Side-chain changes in a minibinder against a dinitrogenase iron-molybdenum cofactor biosynthesis protein

Target, a dinitrogenase iron-molybdenum cofactor biosynthesis protein from Campylobacterales (possibly one domain of it): MIAIPLDTTESIKISKLYGNAPYFALLDPENGEVTTIENLECGNGPKSATFLNRLDVKGTLFYHMGEGVYNAFDKVGIDVFSVEKQELTLGEIAEVTERNGFVKLNSSNYKDLLDPGTNTASCQCGCEE

Starting minibinder, 76 residues: GAARARRLVARYIRAFSQYLRTVKAASQGGNSRGQMARYATRKRQLRRLMRKLIRQVAVAERQLARERRQQHHHHQ

Predicted structure:
Amino acid sequence: MIAIPLDTTESIKISKLYGNAPYFALLDPENGEVTTIENLECGNGPKSATFLNRLDVKGTLFYHMGEGVYNAFDKVGIDVFSVEKQELTLGEIAEVTERNGFVKLNSSNYKDLLDPGTNTASCQCGCEE
Amino acid sequence: GAARARRLVARYIRAFSQYLRTVKAASQGGNSRGQMARYATRKRQLRRLMRKLIRQVAVAERQLARERRQQHHHHQ
């Protein structure tokens, strides 16, 4: 199960938000099913890790992500991949994933790849837009 | 407006699901060279369809934005 943050139920592009993204696309690689769910921890970024872990999510991708959110994902063992600020569709993400083209975050590279952005800083305390 | 956008997104998601299934099938062992060629062709066809649908979704999203300025109240 792979989770991708979305801005709306009709979105097919990765959200630039993570903790404040209102939805996730859940991709089941075993059967190719795609489900859009509400982010029940919207505004509480680090809690997204526990939320998605309970849904058996094993990997996720981000446009922007704060260090606290990454640490929460690392703690529960969910793999975190950077789209390196590319505004990609679900299809483009699948194409790149097939080629192993996204960089997986780890202890050696996470500070270089995390990019909370200006808006992430404004939401560090659970602020809403 | 909104109903058209939702229908286009649904079509995209179906094509994307088929793409994921094709990728899964191609990743399994025991495929002949002929089977791998058929999977590659199917993936190309689905990528092409998804790109076409993306353009249509973009148009529908712009139409929805105009309808919202006009107090969007019917969108089937």

The site on the target comprises a helix (Leu90, Gly91, Ala94, Glu95, Glu98), strand residues (Leu27, Gly32 to Val34) and nearby loops (Thr9, Glu10, Ile12, Pro29 to Asn31, Thr89). It combines nonpolar surface with several glutamates, and the binder meets it with two helices. All structures and effects described here come from computation, and none was measured. Each round makes one change to the baseline, the best design up to that point.

Round 1 makes the change Val9→Lys in the binder's first helix, where valine rests against target Glu10. The result is a large predicted loss, and the variant cannot be placed on the target with confidence. Although lysine could in principle pair with the glutamate, the position may need a compact nonpolar side chain.

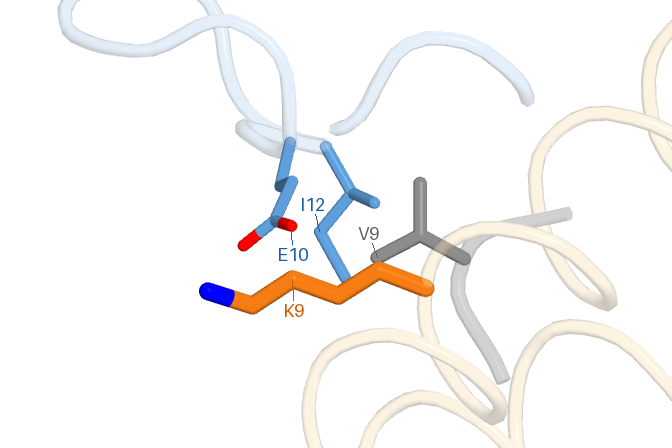
Binder Val9→Lys beside target Glu10 and Ile12, with the old side chain in gray, the new one in orange and target residues in blue. Only one of the repeated predictions is pictured each time, with dashes for its possible hydrogen bonds; only those that persist from model to model count as bonds in the text.

Round 2 tests Arg6→Ala, shortening a binder side chain that also lies against target Glu10. The change is expected to hurt badly. No reliable complex emerges, but a plausible reason is that alanine gives up both the contact and a positive charge near an acidic loop.

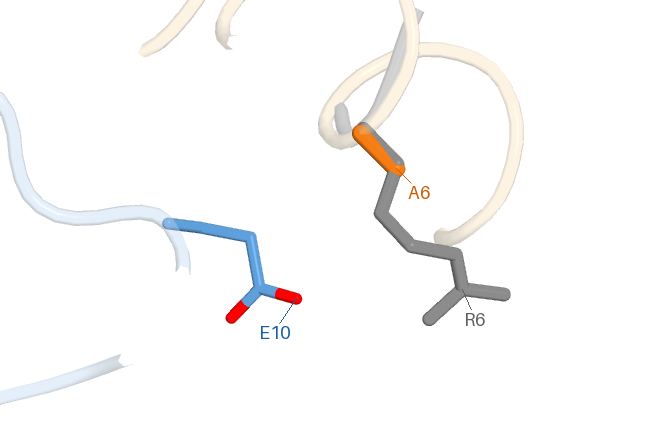
Binder Arg6→Ala, overlaid on the baseline pose, with target Glu10.

In round 3, Arg21→Tyr replaces a first-helix arginine that hydrogen-bonds to the backbone of target Asn31. A large predicted loss follows, leaving the starting design as the baseline. The variant's position is uncertain; a rigid ring may be unable to follow the target loop as the flexible, charged arginine does.

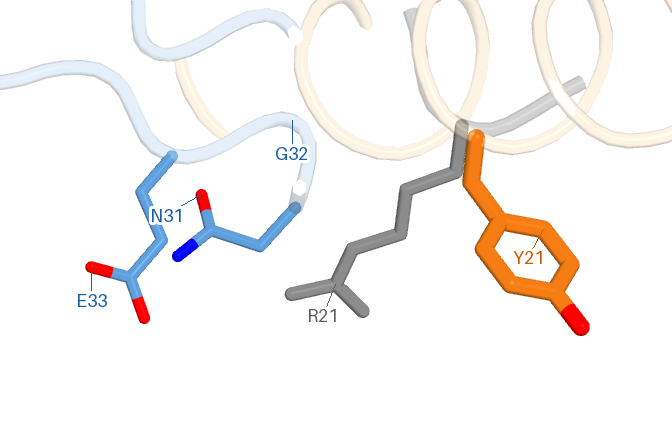
Binder Arg21→Tyr, overlaid on the baseline pose, with target Asn31, Gly32 and Glu33.

Round 4 introduces Ala5→Leu early in the first helix, where alanine has no consistent contact with the target. This brings a large predicted gain, and Leu5 is carried forward. The leucine reaches target Glu10, while binder Val9 picks up a contact with target Ile12. The longer side chain probably extends the interface by covering the nonpolar stem of the glutamate.

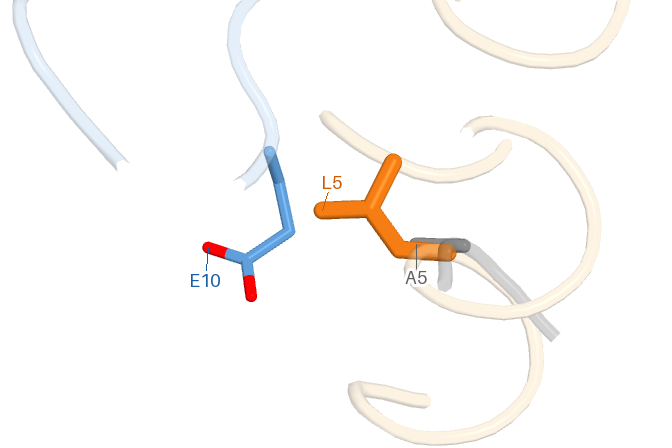
Binder Ala5→Leu with target Glu10.

Round 5 applies Lys43→Asp to this new baseline, at a second-helix position that forms a salt bridge with target Glu98. The predicted loss is large, and no dependable binding arrangement is found. Aspartate would face the glutamate with a like charge, making repulsion a likely cause.

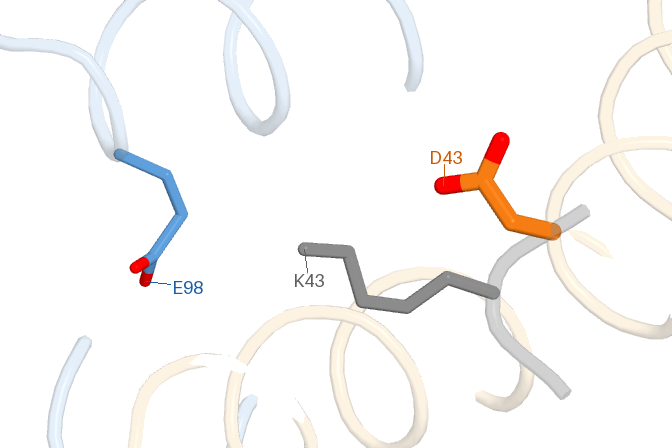
Binder Lys43→Asp with target Glu98.

Tyr12→Ile is the change in round 6. The binder's tyrosine sits against target Ile12 and hydrogen-bonds to the backbone of target Gly91. Replacing it is expected to hurt severely. The complex becomes too uncertain to inspect, though isoleucine lacks both the ring's reach and its hydroxyl, and either could matter.

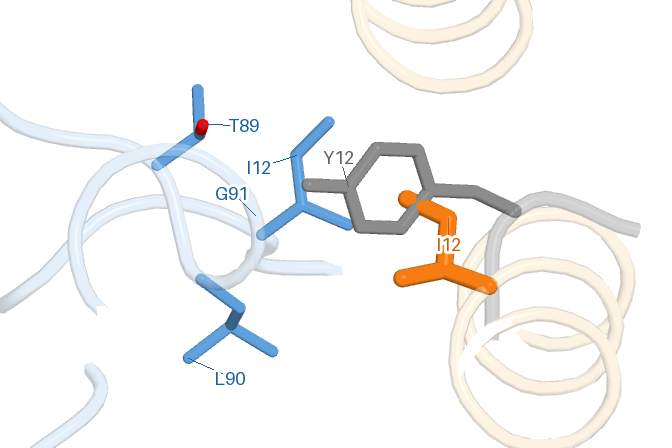
Binder Tyr12→Ile, overlaid on the baseline pose, with target Ile12, Thr89, Leu90 and Gly91.

Round 7 examines Tyr19→Met, at a first-helix residue that touches target Ala94 and hydrogen-bonds to target Glu98. The outcome is a large predicted loss, with no trustworthy placement of the binder. Methionine offers nonpolar bulk but cannot donate a hydrogen bond, which suggests that the hydroxyl, the flat ring or both are needed.

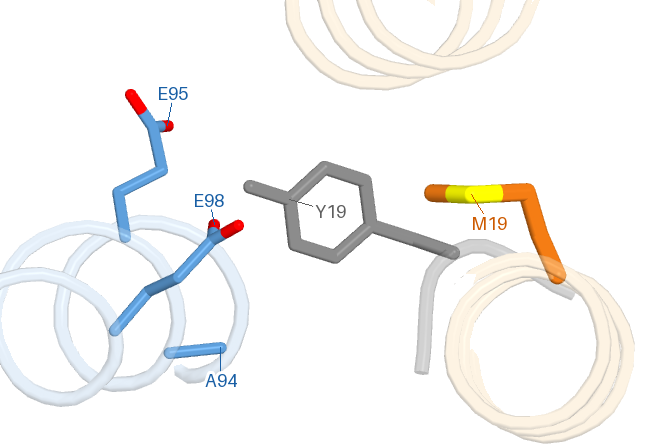
Binder Tyr19→Met, overlaid on the baseline pose, with target Ala94, Glu95 and Glu98.

In round 8, Ile54→Ala shortens a second-helix side chain that contacts target Ile12 and Thr89. The change is expected to help, and Ala54 joins Leu5 in the baseline. Alanine only grazes target Ile12, but binder Tyr12 gains a hydrogen bond to target Thr89, and binder Arg47 recovers the salt bridge with target Glu95 seen in the starting design. Removing bulk may let these other residues settle more closely against the target.

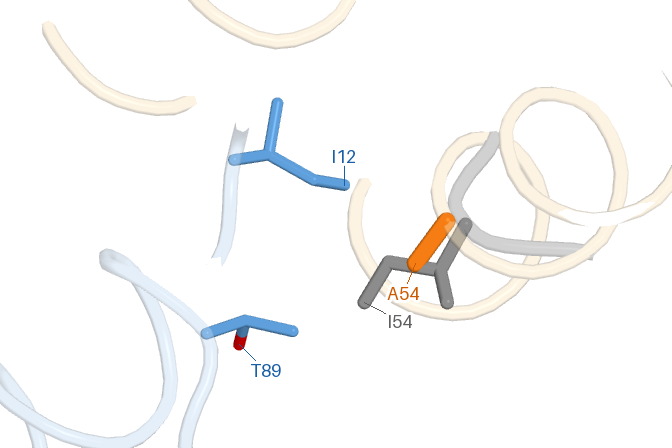
Binder Ile54→Ala with target Ile12 and Thr89.

Round 9 returns to the binder lysine paired with target Glu98, this time with Lys43→Leu. The prediction is essentially unchanged, and the baseline keeps lysine. Leucine makes no lasting target contact, while binder Tyr19 now also leans on target Glu98. The salt bridge thus appears dispensable, which fits repulsion as the trouble with aspartate, although that change was made on an earlier baseline.

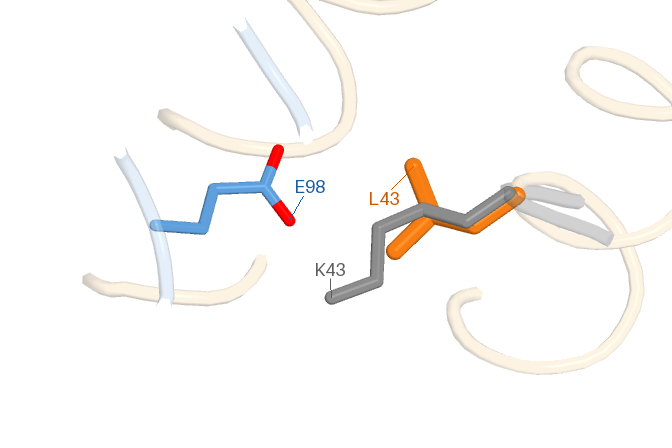
Binder Lys43→Leu with target Glu98.

Round 10 tests Lys24→Phe in the first helix, where lysine lies along target Glu30 and forms a salt bridge with it. There is no clear predicted gain or loss, so the change is not kept. The ring retains contact with Glu30 without the charge pair. Elsewhere, binder Phe16 loses touch with target Ala94, binder Leu20 with target Leu27, and binder Arg47 gives up its salt bridge to target Glu95. The contacts do not explain why these losses cost so little.

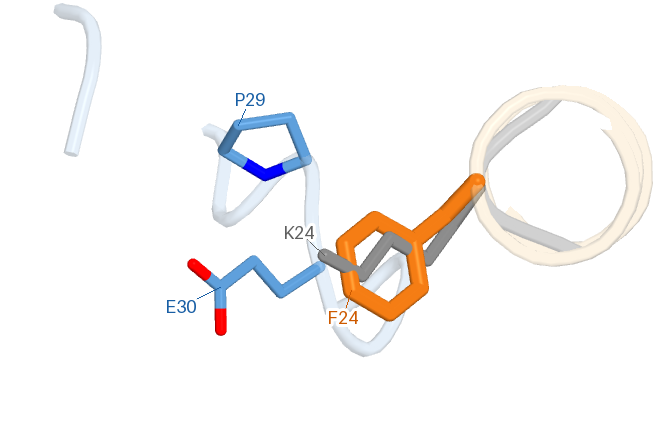
Binder Lys24→Phe with target Pro29 and Glu30.

In round 11, Lys24→Arg puts a different positive group in place of the same partner of target Glu30. The variant comes out about level with the baseline, which stands. Arginine preserves the contact and salt bridge and adds a hydrogen bond to the Glu30 backbone. Binder Arg21 also bonds to the backbone of target Asn31, but the bridge from binder Arg47 to target Glu95 is lost. These shifts may offset one another, or position 24 may simply be tolerant.

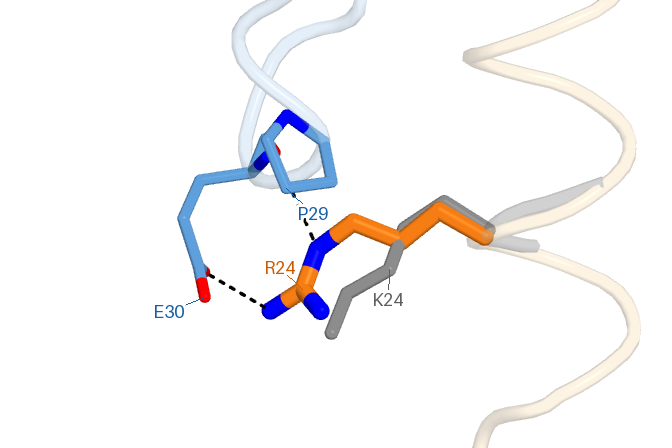
Binder Lys24→Arg with target Pro29 and Glu30.

Round 12 makes the change Leu20→Gln, where the binder's leucine covers target Leu27 and Gly32. This gives a predicted loss. Glutamine only brushes target Gly32 and Ala94 and no longer meets target Leu27, although binder Arg21 gains a hydrogen bond to the backbone of target Asn31. A polar amide is probably a poor match for this nonpolar patch.

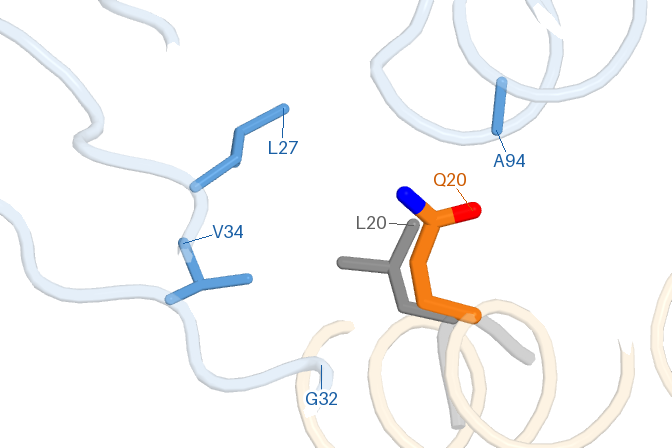
Binder Leu20→Gln with target Leu27, Gly32, Val34 and Ala94.

Arg47→Lys, in round 13, alters a second-helix residue that rests on target Glu95 and pairs with its charge. The predicted effect is neutral, and arginine stays. Lysine keeps the contact without the salt bridge, so a long, positive side chain near the glutamate may be sufficient.

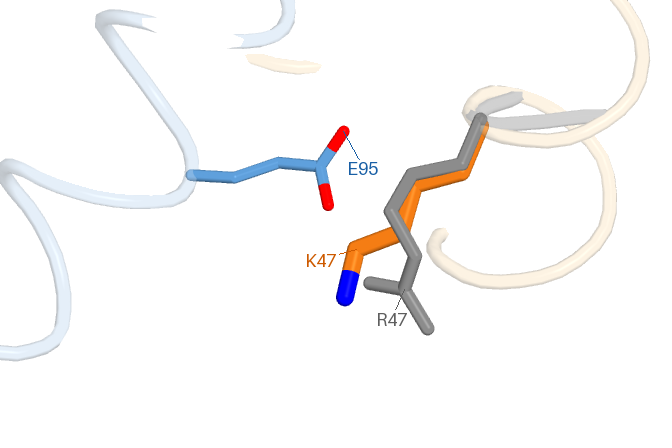
Binder Arg47→Lys with target Glu95.

Round 14 tries Lys43→Asn at the binder's salt bridge to target Glu98. It is expected neither to help nor to hurt appreciably, and is not carried forward. Asparagine has no persistent contact with the target. With two unlike neutral residues tolerated here, the main requirement seems to be avoiding negative charge.

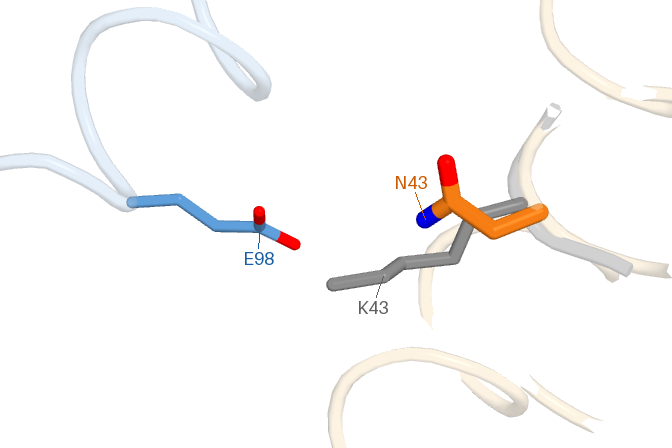
Binder Lys43→Asn with target Glu98.

In round 15, Leu20→Ile changes the branching of the binder side chain over target Leu27 and Gly32. The prediction is about the same, and leucine remains in the baseline. Isoleucine keeps both contacts and adds target Pro29. Binder Arg21 gains a hydrogen bond to the backbone of target Asn31, while binder Lys24 loses its close packing against target Glu30. Set beside the glutamine result, this suggests that nonpolar character matters more than exact shape at position 20.

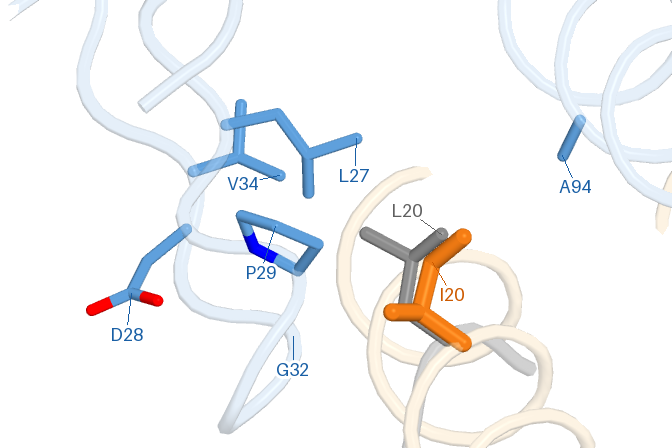
Binder Leu20→Ile with target Leu27, Asp28, Pro29, Gly32, Val34 and Ala94.

Round 16 introduces Ser17→Leu, where the binder's serine hydrogen-bonds to the backbone of target Gly32. The change is expected to hurt. Leucine trades that bond for contacts with target Glu33 and Val34, while binder Ile13 loses its contact with Val34 and binder Arg21 its contact with target Asn31. Binder Lys24 exchanges its salt bridge with target Glu30 for a backbone hydrogen bond. The larger side chain probably disturbs how its neighbors sit along the strand, in addition to removing the hydroxyl.

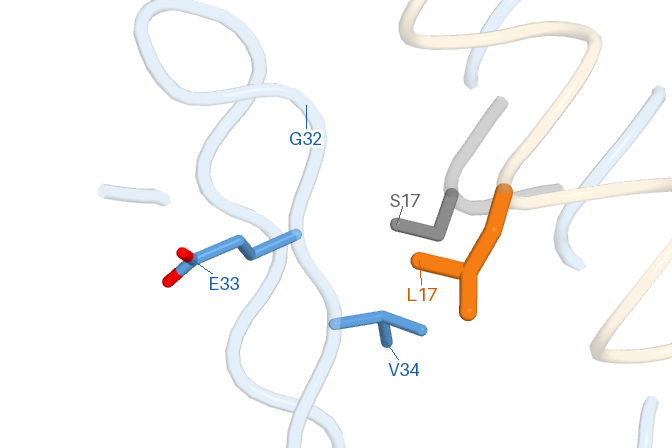
Binder Ser17→Leu with target Gly32, Glu33 and Val34.

Round 17 tests Tyr12→Leu. In the current baseline, this binder tyrosine touches target Ile12 and hydrogen-bonds to both target Thr89 and the backbone of target Gly91. The predicted loss is large, and the variant has no well-defined place on the target. As with isoleucine, an aliphatic side chain seems unable to stand in for a ring that carries a hydroxyl.

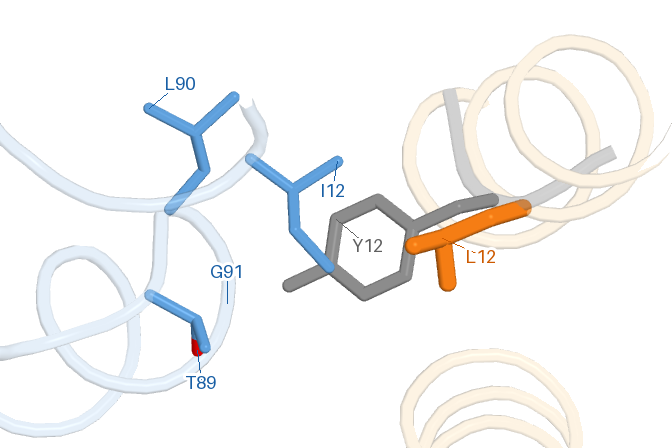
Binder Tyr12→Leu, overlaid on the baseline pose, with target Ile12, Thr89, Leu90 and Gly91.

The best design of the series carries Ala5→Leu + Ile54→Ala. It shows a large predicted gain over the starting design, and its interface is modelled with confidence.

Final minibinder: GAARLRRLVARYIRAFSQYLRTVKAASQGGNSRGQMARYATRKRQLRRLMRKLARQVAVAERQLARERRQQHHHHQ

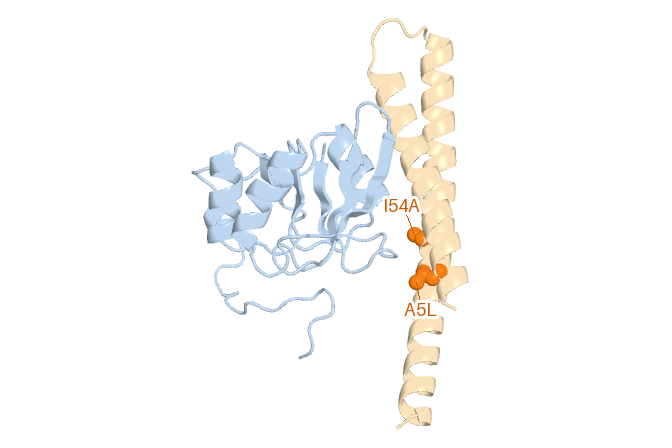
The whole final complex, with the target in pale blue, the binder in pale orange and binder Leu5 and Ala54 as orange spheres.

Taken together, the predictions favor a binder whose first helix carries most of the interface. Near target Glu10 and Ile12, they favor leucine at binder position 5, arginine at 6 and valine at 9. Tyrosines at binder positions 12 and 19 combine packing with hydrogen bonds in and beside the target helix. Along the target strands and their connecting loop, the preference is for a small hydrogen-bonding serine at binder position 17, leucine or isoleucine at 20, and arginine over tyrosine at 21. Binder Phe16 lies against target Leu27, Val34, Leu90, Gly91 and Ala94 and appears central, although no round changes it.

On the second helix, the predictions favor small alanine over isoleucine at position 54. Individual salt bridges appear less important: binder position 24 accepts lysine, arginine or phenylalanine, 47 accepts arginine or lysine, and 43 accepts lysine, leucine or asparagine. The binder changes that the predictions argue against are non-aromatic replacements for Tyr12 or Tyr19, lysine at 9, truncation of Arg6, a bulky residue at 17, a polar one at 20, and a negative charge at 43 facing target Glu98.